Side-chain changes in a minibinder against homoserine kinase

Our target was homoserine kinase from Micrococcales.

Target sequence: MLEAGDRVAVSVPASSANLGPGFDAVGLGLELRDAYAVRVTSTPGLVVRLEGEGADELPTDETHLVARALRTALEVCGVDWLEGLGEQRLGLELECRNTIPMSAGLGSSAAALVGGLGLGFALVRGGLLTEDDLLLVNTHAGIAEGHPDNSSASVYGGMTVSWMPSPTTVRTAQLCVHEGIEPLALLPASTRLSTSTARGVLPPVVSRADAIGQAAKAALLTHAMTTDPSLLLDATEDRLHQEQRRGVYPESMGVVDELRSLGHAAVISGAGPAVLVLARAEVADAVVTEVRSWGRTWRVLRPGVAAEGVRVER

Starting binder: MEEIIKQVKEHFEDFEKYVHGPDYEKAAHLLKHGLSDRFEKNHDLSKEELKRLREVLNEQVDIVLNK

A model of the two together, with the target as the first chain:
Amino acid sequence: MLEAGDRVAVSVPASSANLGPGFDAVGLGLELRDAYAVRVTSTPGLVVRLEGEGADELPTDETHLVARALRTALEVCGVDWLEGLGEQRLGLELECRNTIPMSAGLGSSAAALVGGLGLGFALVRGGLLTEDDLLLVNTHAGIAEGHPDNSSASVYGGMTVSWMPSPTTVRTAQLCVHEGIEPLALLPASTRLSTSTARGVLPPVVSRADAIGQAAKAALLTHAMTTDPSLLLDATEDRLHQEQRRGVYPESMGVVDELRSLGHAAVISGAGPAVLVLARAEVADAVVTEVRSWGRTWRVLRPGVAAEGVRVER
Amino acid sequence: MEEIIKQVKEHFEDFEKYVHGPDYEKAAHLLKHGLSDRFEKNHDLSKEELKRLREVLNEQVDIVLNK
């Protein structure tokens, strides 16, 4: 039973999907977090306050993605959204403090969905998120996204491998990332978001040789990320999406090409345009110096791997 | 809109084929909510189209739950 003054907060990590050959299945949680809080008020209705990334662009009403996700979680828990709360003379105040760059391939929309669901479950449970709640969050987000890569990484953290045995089941294996790996996210100088639909440029079929090669590299990726980072350059090769999408993010692919020619495991982050470098920790500083030496302005983020996914905060 | 409705029905047909067990009713509601969010996010739906989408989703849940 919700009461005026009830308040919970969560934080949710960014993510990078695919890591090269892990297309539509693999995610990596990045320790760059959006923070959401909700308070039950004695004034019916919804107030939404935004700070940070997208604050001037995103809606401040119930159409905001975090608000929609919050609604879904409350309704799953048997709480009638604003009408039912209003009959109890209750309302909601939602605050979003966003740090994840939007539309950059760092999973900001997946984080919003995961965080909003987690926020709603935590509100009903008095500030707790159970493993069963996380399973529901992971399942709903995977269905809503259509592929459980960014979302599963935001739910659980670490490196995730996810699959859907049925239309309403998402299963996820969480892997511990080798401590010798430091993820670096490189963002193009412009912060404006591409509206390109990069998935639409992919060919509908692939050759058997490419399918076999991709399967081998995806399997190698799990070994390289957990056990032997010296294999990362080889393990991050991709035959299914990056070259096919080059025309959508040519500058980002130029960065990927150059870093890979220097021996660094650079990939497009998700659908781009961010570039993710899975750097060996001992050379991460040198990679940053190399990128900055090119005379182009790329924003360099060094968030670390998120060991945890969505979690309740104070 | 007709294409979205067709896809919704196809997803619930797959649901009936592959989803079993004691959490069947909860799973039907999860599918409803997930598809609602997917189509709302990926399309610019009018208020009338959104209302129709939600009606179809509710109808499909009723069908798979034998209501």

Every structure and effect on binding here was predicted by computation, not measured.

We began with D37L, in the binder's second helix, where the aspartate only grazed target T72, L113, H140 and A144. Predicted affinity rose sharply, and this candidate became the baseline. The leucine rested against target R68 and A144, while binder D14, in the first helix, gained hydrogen bonds to target S166 and T168. Leucine probably suited this partly nonpolar patch because it could be buried without the cost of stripping water from a charge.

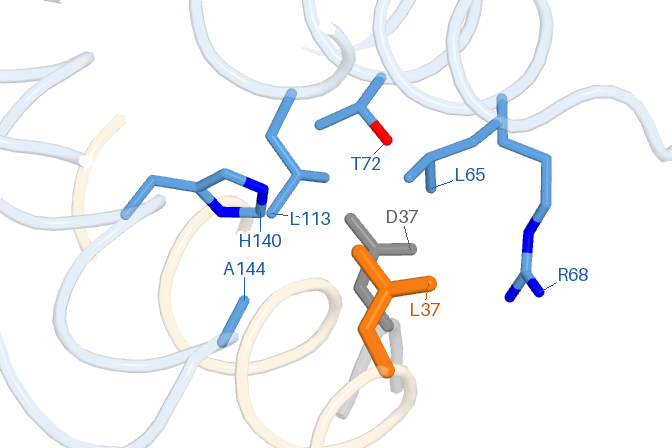
D37L near target R68, T72, L113 and A144, with the old side chain gray, the new one orange and target residues blue. In every panel, a dashed line is a polar contact in that particular model; the text counts only contacts that most of the models share.

Next came H11Y+R38Y. Binder H11 lay against target P167 and T168, and binder R38 touched target A144 and G146 and hydrogen-bonded to the backbone of I143. The pair ranked higher and was carried forward. Both tyrosines kept their predecessors' packing partners, though the bond to I143 disappeared. A larger ring may have covered the target loop better, but this candidate alone could not tell us which mutation mattered.

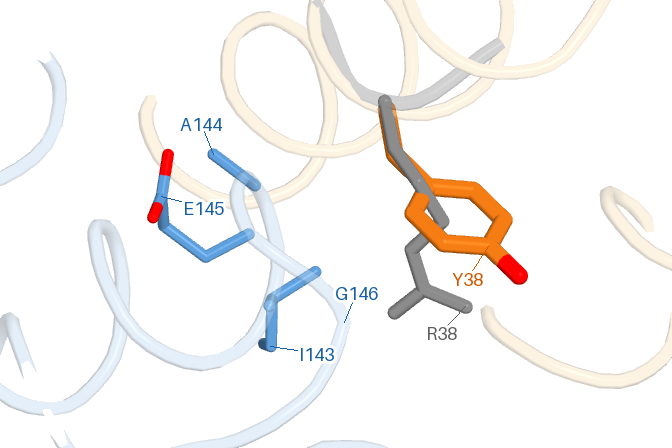
R38Y beside target I143, A144, E145 and G146.

D14H+F15L changed two neighbors in the first helix. Binder D14 had hydrogen-bonded to target S166 and T168 and touched P167, while binder F15 leaned on T168. The result was a far poorer predicted binder. Both new side chains scarcely reached the loop, and binder Y11 lost T168 as well. The missing hydrogen bonds and the missing aromatic ring could each have contributed.

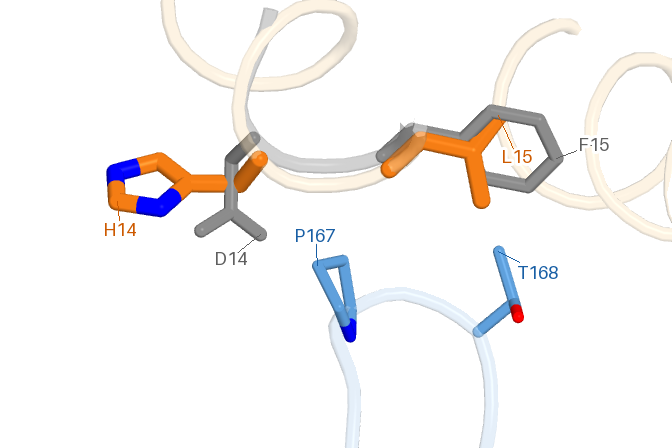
D14H+F15L near target P167 and T168, with the old binder overlaid on the new pose.

Y38R restored arginine where the binder's tyrosine had been touching target A144 and G146. The ranking was essentially unchanged, so the baseline kept Y38. Arginine met the same two residues, suggesting that either side chain served here. This also pointed to H11Y as the source of the earlier pair's gain.

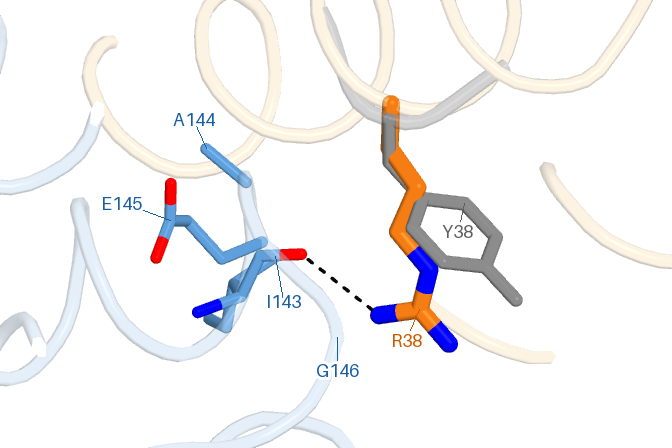
Y38R alongside target residues I143 to G146.

In D14L+G34W, the binder gave up the aspartate bonded to target S166 and T168, and a glycine that sat just off target H140, I143 and A144. Predicted affinity fell steeply. The binder could not be placed with confidence, so there were no new contacts to interpret. Leucine could not have supplied the aspartate's hydrogen bonds, and tryptophan may have been too large for the space over the glycine.

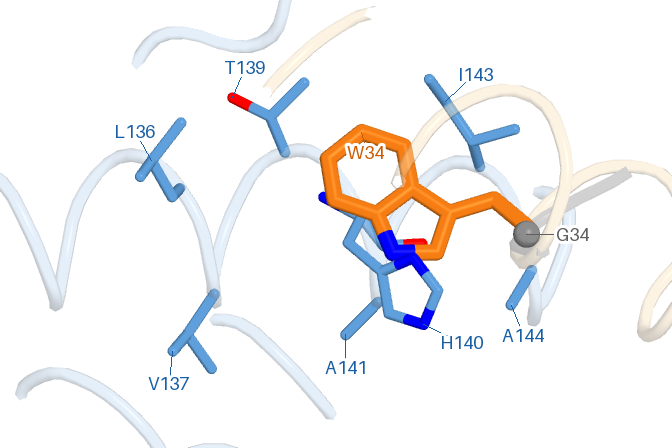
G34W among target H140, I143 and A144, with the variant superimposed on the baseline pose.

Then we had D23N+Y38I+E40D. Binder D23, in a loop, touched target L136 near the like charge of D132; binder Y38 covered target A144 and G146; and binder E40 formed a salt bridge with target R68. This candidate ranked far lower. N23 kept L136 and D40 kept the bridge, but I38 reached only A144, and binder L35 and L37 lost target I143 and A144, respectively. Looser packing along the second helix may have outweighed any relief from charge repulsion.

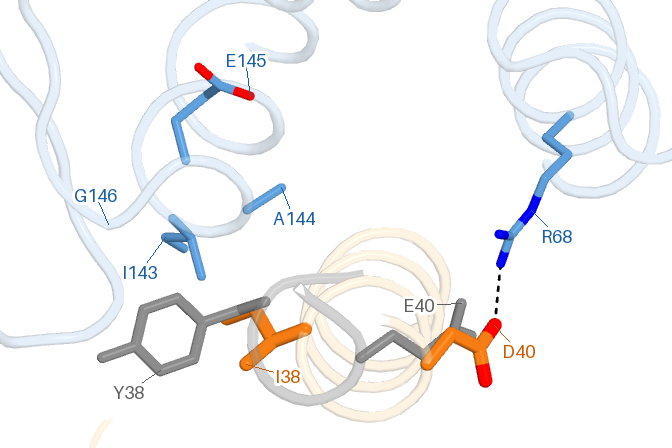
Y38I+E40D with target R68, I143, A144 and G146.

D14Q+F15S+L30W involved two helices. Binder D14 and F15 held the target loop around T168, while binder L30 nestled against target V76, L136 and H140, its backbone hydrogen-bonded to H140. The combination was predicted to bind far worse, and no reliable arrangement of the complex emerged. Weaker loop contacts or crowding by tryptophan were plausible causes that we could not separate.

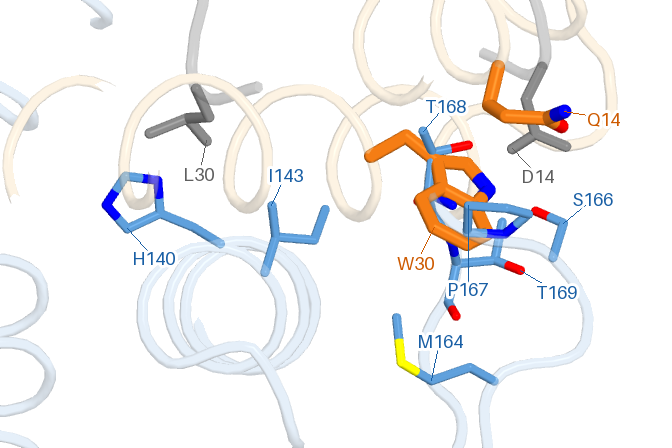
L30W and D14Q near target H140, I143, S166 and T168, with the variant placed in the baseline pose.

D14L+A27K+L37A replaced the same loop-binding aspartate, along with binder A27, which skimmed target L136, and binder L37, which touched target A144. Here predicted affinity dropped a long way. L14 touched P167 without hydrogen bonds, K27 reached L136, and A37 hardly met A144. Binder F15 and Y18 also came off the target loop. The lysine's contact apparently could not offset losses on both helices.

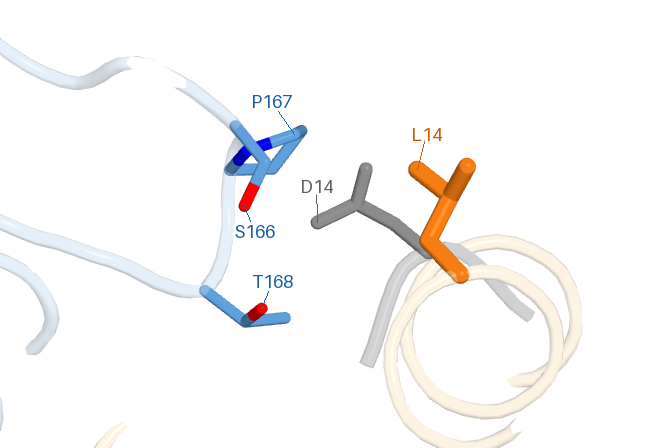
D14L against target S166, P167 and T168.

With F15S+L30N, small polar residues replaced the binder's ring on target T168 and its leucine on target V76, L136 and H140. This made a much poorer predicted binder, whose position on the target was uncertain. Since D14 was still present, the result suggested that nonpolar packing mattered at one or both of these sites.

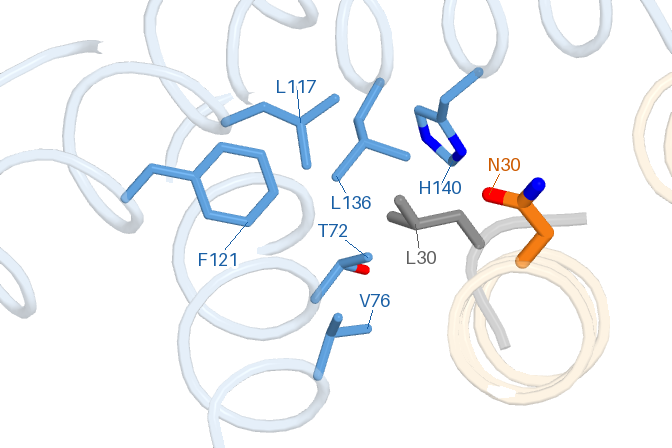
L30N near target V76, L136 and H140, with the variant overlaid on the baseline pose.

Y11N+D14M+Y38L altered binder Y11 and D14, both on the target loop from S166 to T168, and binder Y38, on target A144 and G146. It ranked far below the baseline and gave no trustworthy pose. Losing both a ring and a hydrogen-bonding carboxylate at the loop was a reasonable explanation, although Y38L may have shared the blame.

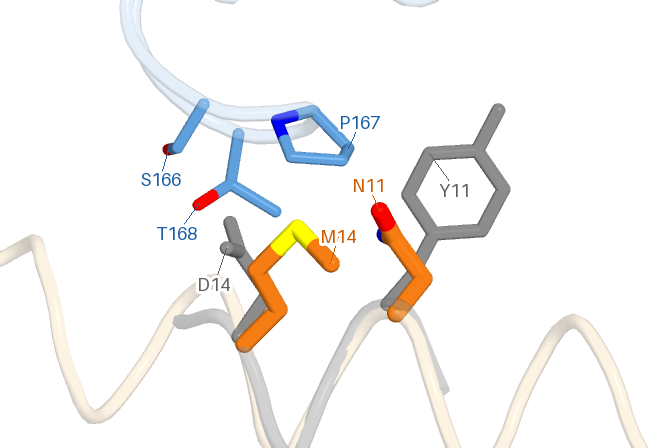
D14M and Y11N beside target S166, P167 and T168, with the variant set onto the baseline pose.

The single mutation K26L removed a binder lysine that touched target V76 and lay near the positive charge of target R125. The change was expected to hurt binding. Yet the leucine kept V76, added target L136 and ended the like-charge pairing, so the contacts did not explain the result.

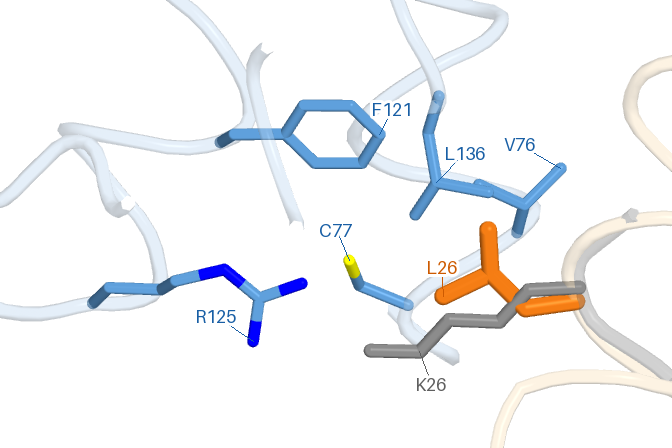
K26L near target V76, R125 and L136.

A28P+G34A fell within the second helix, where binder A28 had no consistent partner and binder G34 only brushed target H140, I143 and A144. The candidate ranked lower. A34 now packed against all three, with a backbone hydrogen bond to H140, but binder D23 lost target L136 and binder L35 lost I143. Proline may have distorted the helix, or the added methyl group may have displaced its neighbors.

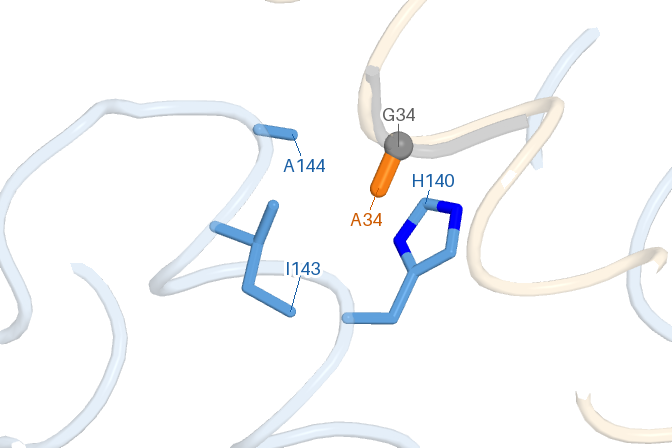
G34A facing target H140, I143 and A144.

L30I+S36F+Y38R was built on the same baseline, still carrying D37L+H11Y+R38Y. Binder L30 had contacted target V76, L136 and H140, binder S36 had no regular partner, and binder Y38 lay on target A144 and G146. This was a better predicted binder, and it became the baseline. The pose shifted: I30 kept only H140, F36 met target R71, and R38 hydrogen-bonded to the backbone of target I143. Binder H33 gained target E75 and V76, and binder A27 gained target T168, while binder Y11 left the loop and D14 lost its bond to target S166. The new ring may have encouraged this seating, but no candidate tested it alone.

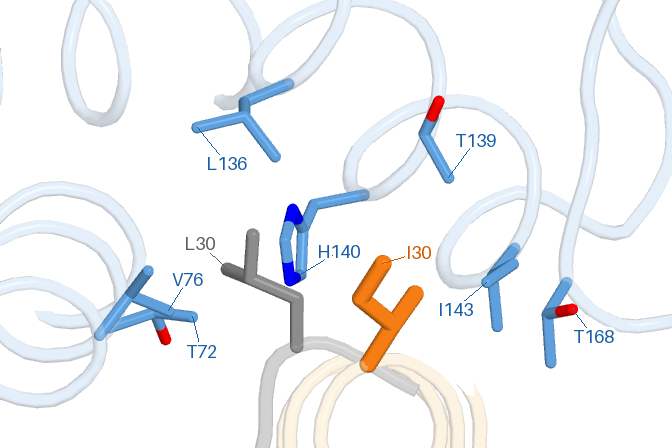
L30I among target V76, L136, H140 and I143.

I30P+E40R changed the binder's isoleucine on target H140 and its glutamate, now salt-bridged to target R68 and R71. Predicted affinity fell heavily. P30 made only glancing contact, R40 reached target T63 but brought a positive charge close to R68, and binder F36 moved from R71 to R68. Charge repulsion and a proline within the helix were both likely liabilities.

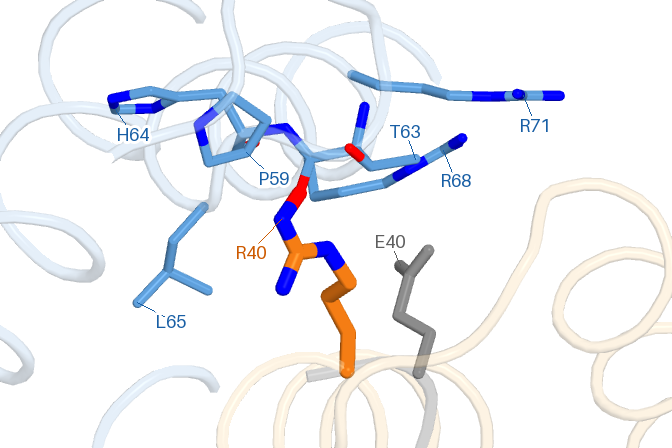
E40R near target T63, R68 and R71.

The best design overall therefore carried H11Y+L30I+S36F+D37L, with position 38 back at its starting arginine. It ranked far higher than the start, and its interface was predicted with confidence.

Final binder: MEEIIKQVKEYFEDFEKYVHGPDYEKAAHILKHGLFLRFEKNHDLSKEELKRLREVLNEQVDIVLNK

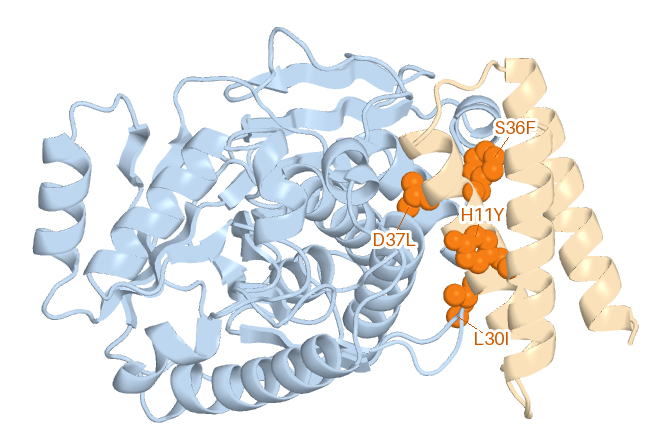
The final complex, with the target pale blue, the binder pale orange and side chains that differ from the start as orange spheres.

So what did this target want from a binder? The predictions favored an interface carried mostly by the second helix. The clearest preference was for leucine over aspartate at binder position 37, finally seated among target R68, A69, T72, L113 and A144. Around it, the best design placed nonpolar I30 on target H140, H33 on target E75 and V76, and aromatic F36 on target R71. Its charges were largely complementary, with binder E40 meeting target R68 and R71, binder K41 meeting target E145, and binder R54 meeting target E75. Position 38 took arginine or tyrosine about equally well.

At the target loop around T168, the predictions favored tyrosine at binder position 11 and keeping D14 and F15, although of these only F15 remained a steady contact, joined by binder A27 and L31. They disfavored K26L, and combinations that replaced D14, shortened L37, shortened E40 or reversed its charge, put tryptophan at 30 or 34, made position 30 polar, or introduced proline into the second helix. Apart from K26L, those cautions came from grouped mutations, so the individual costs remained uncertain.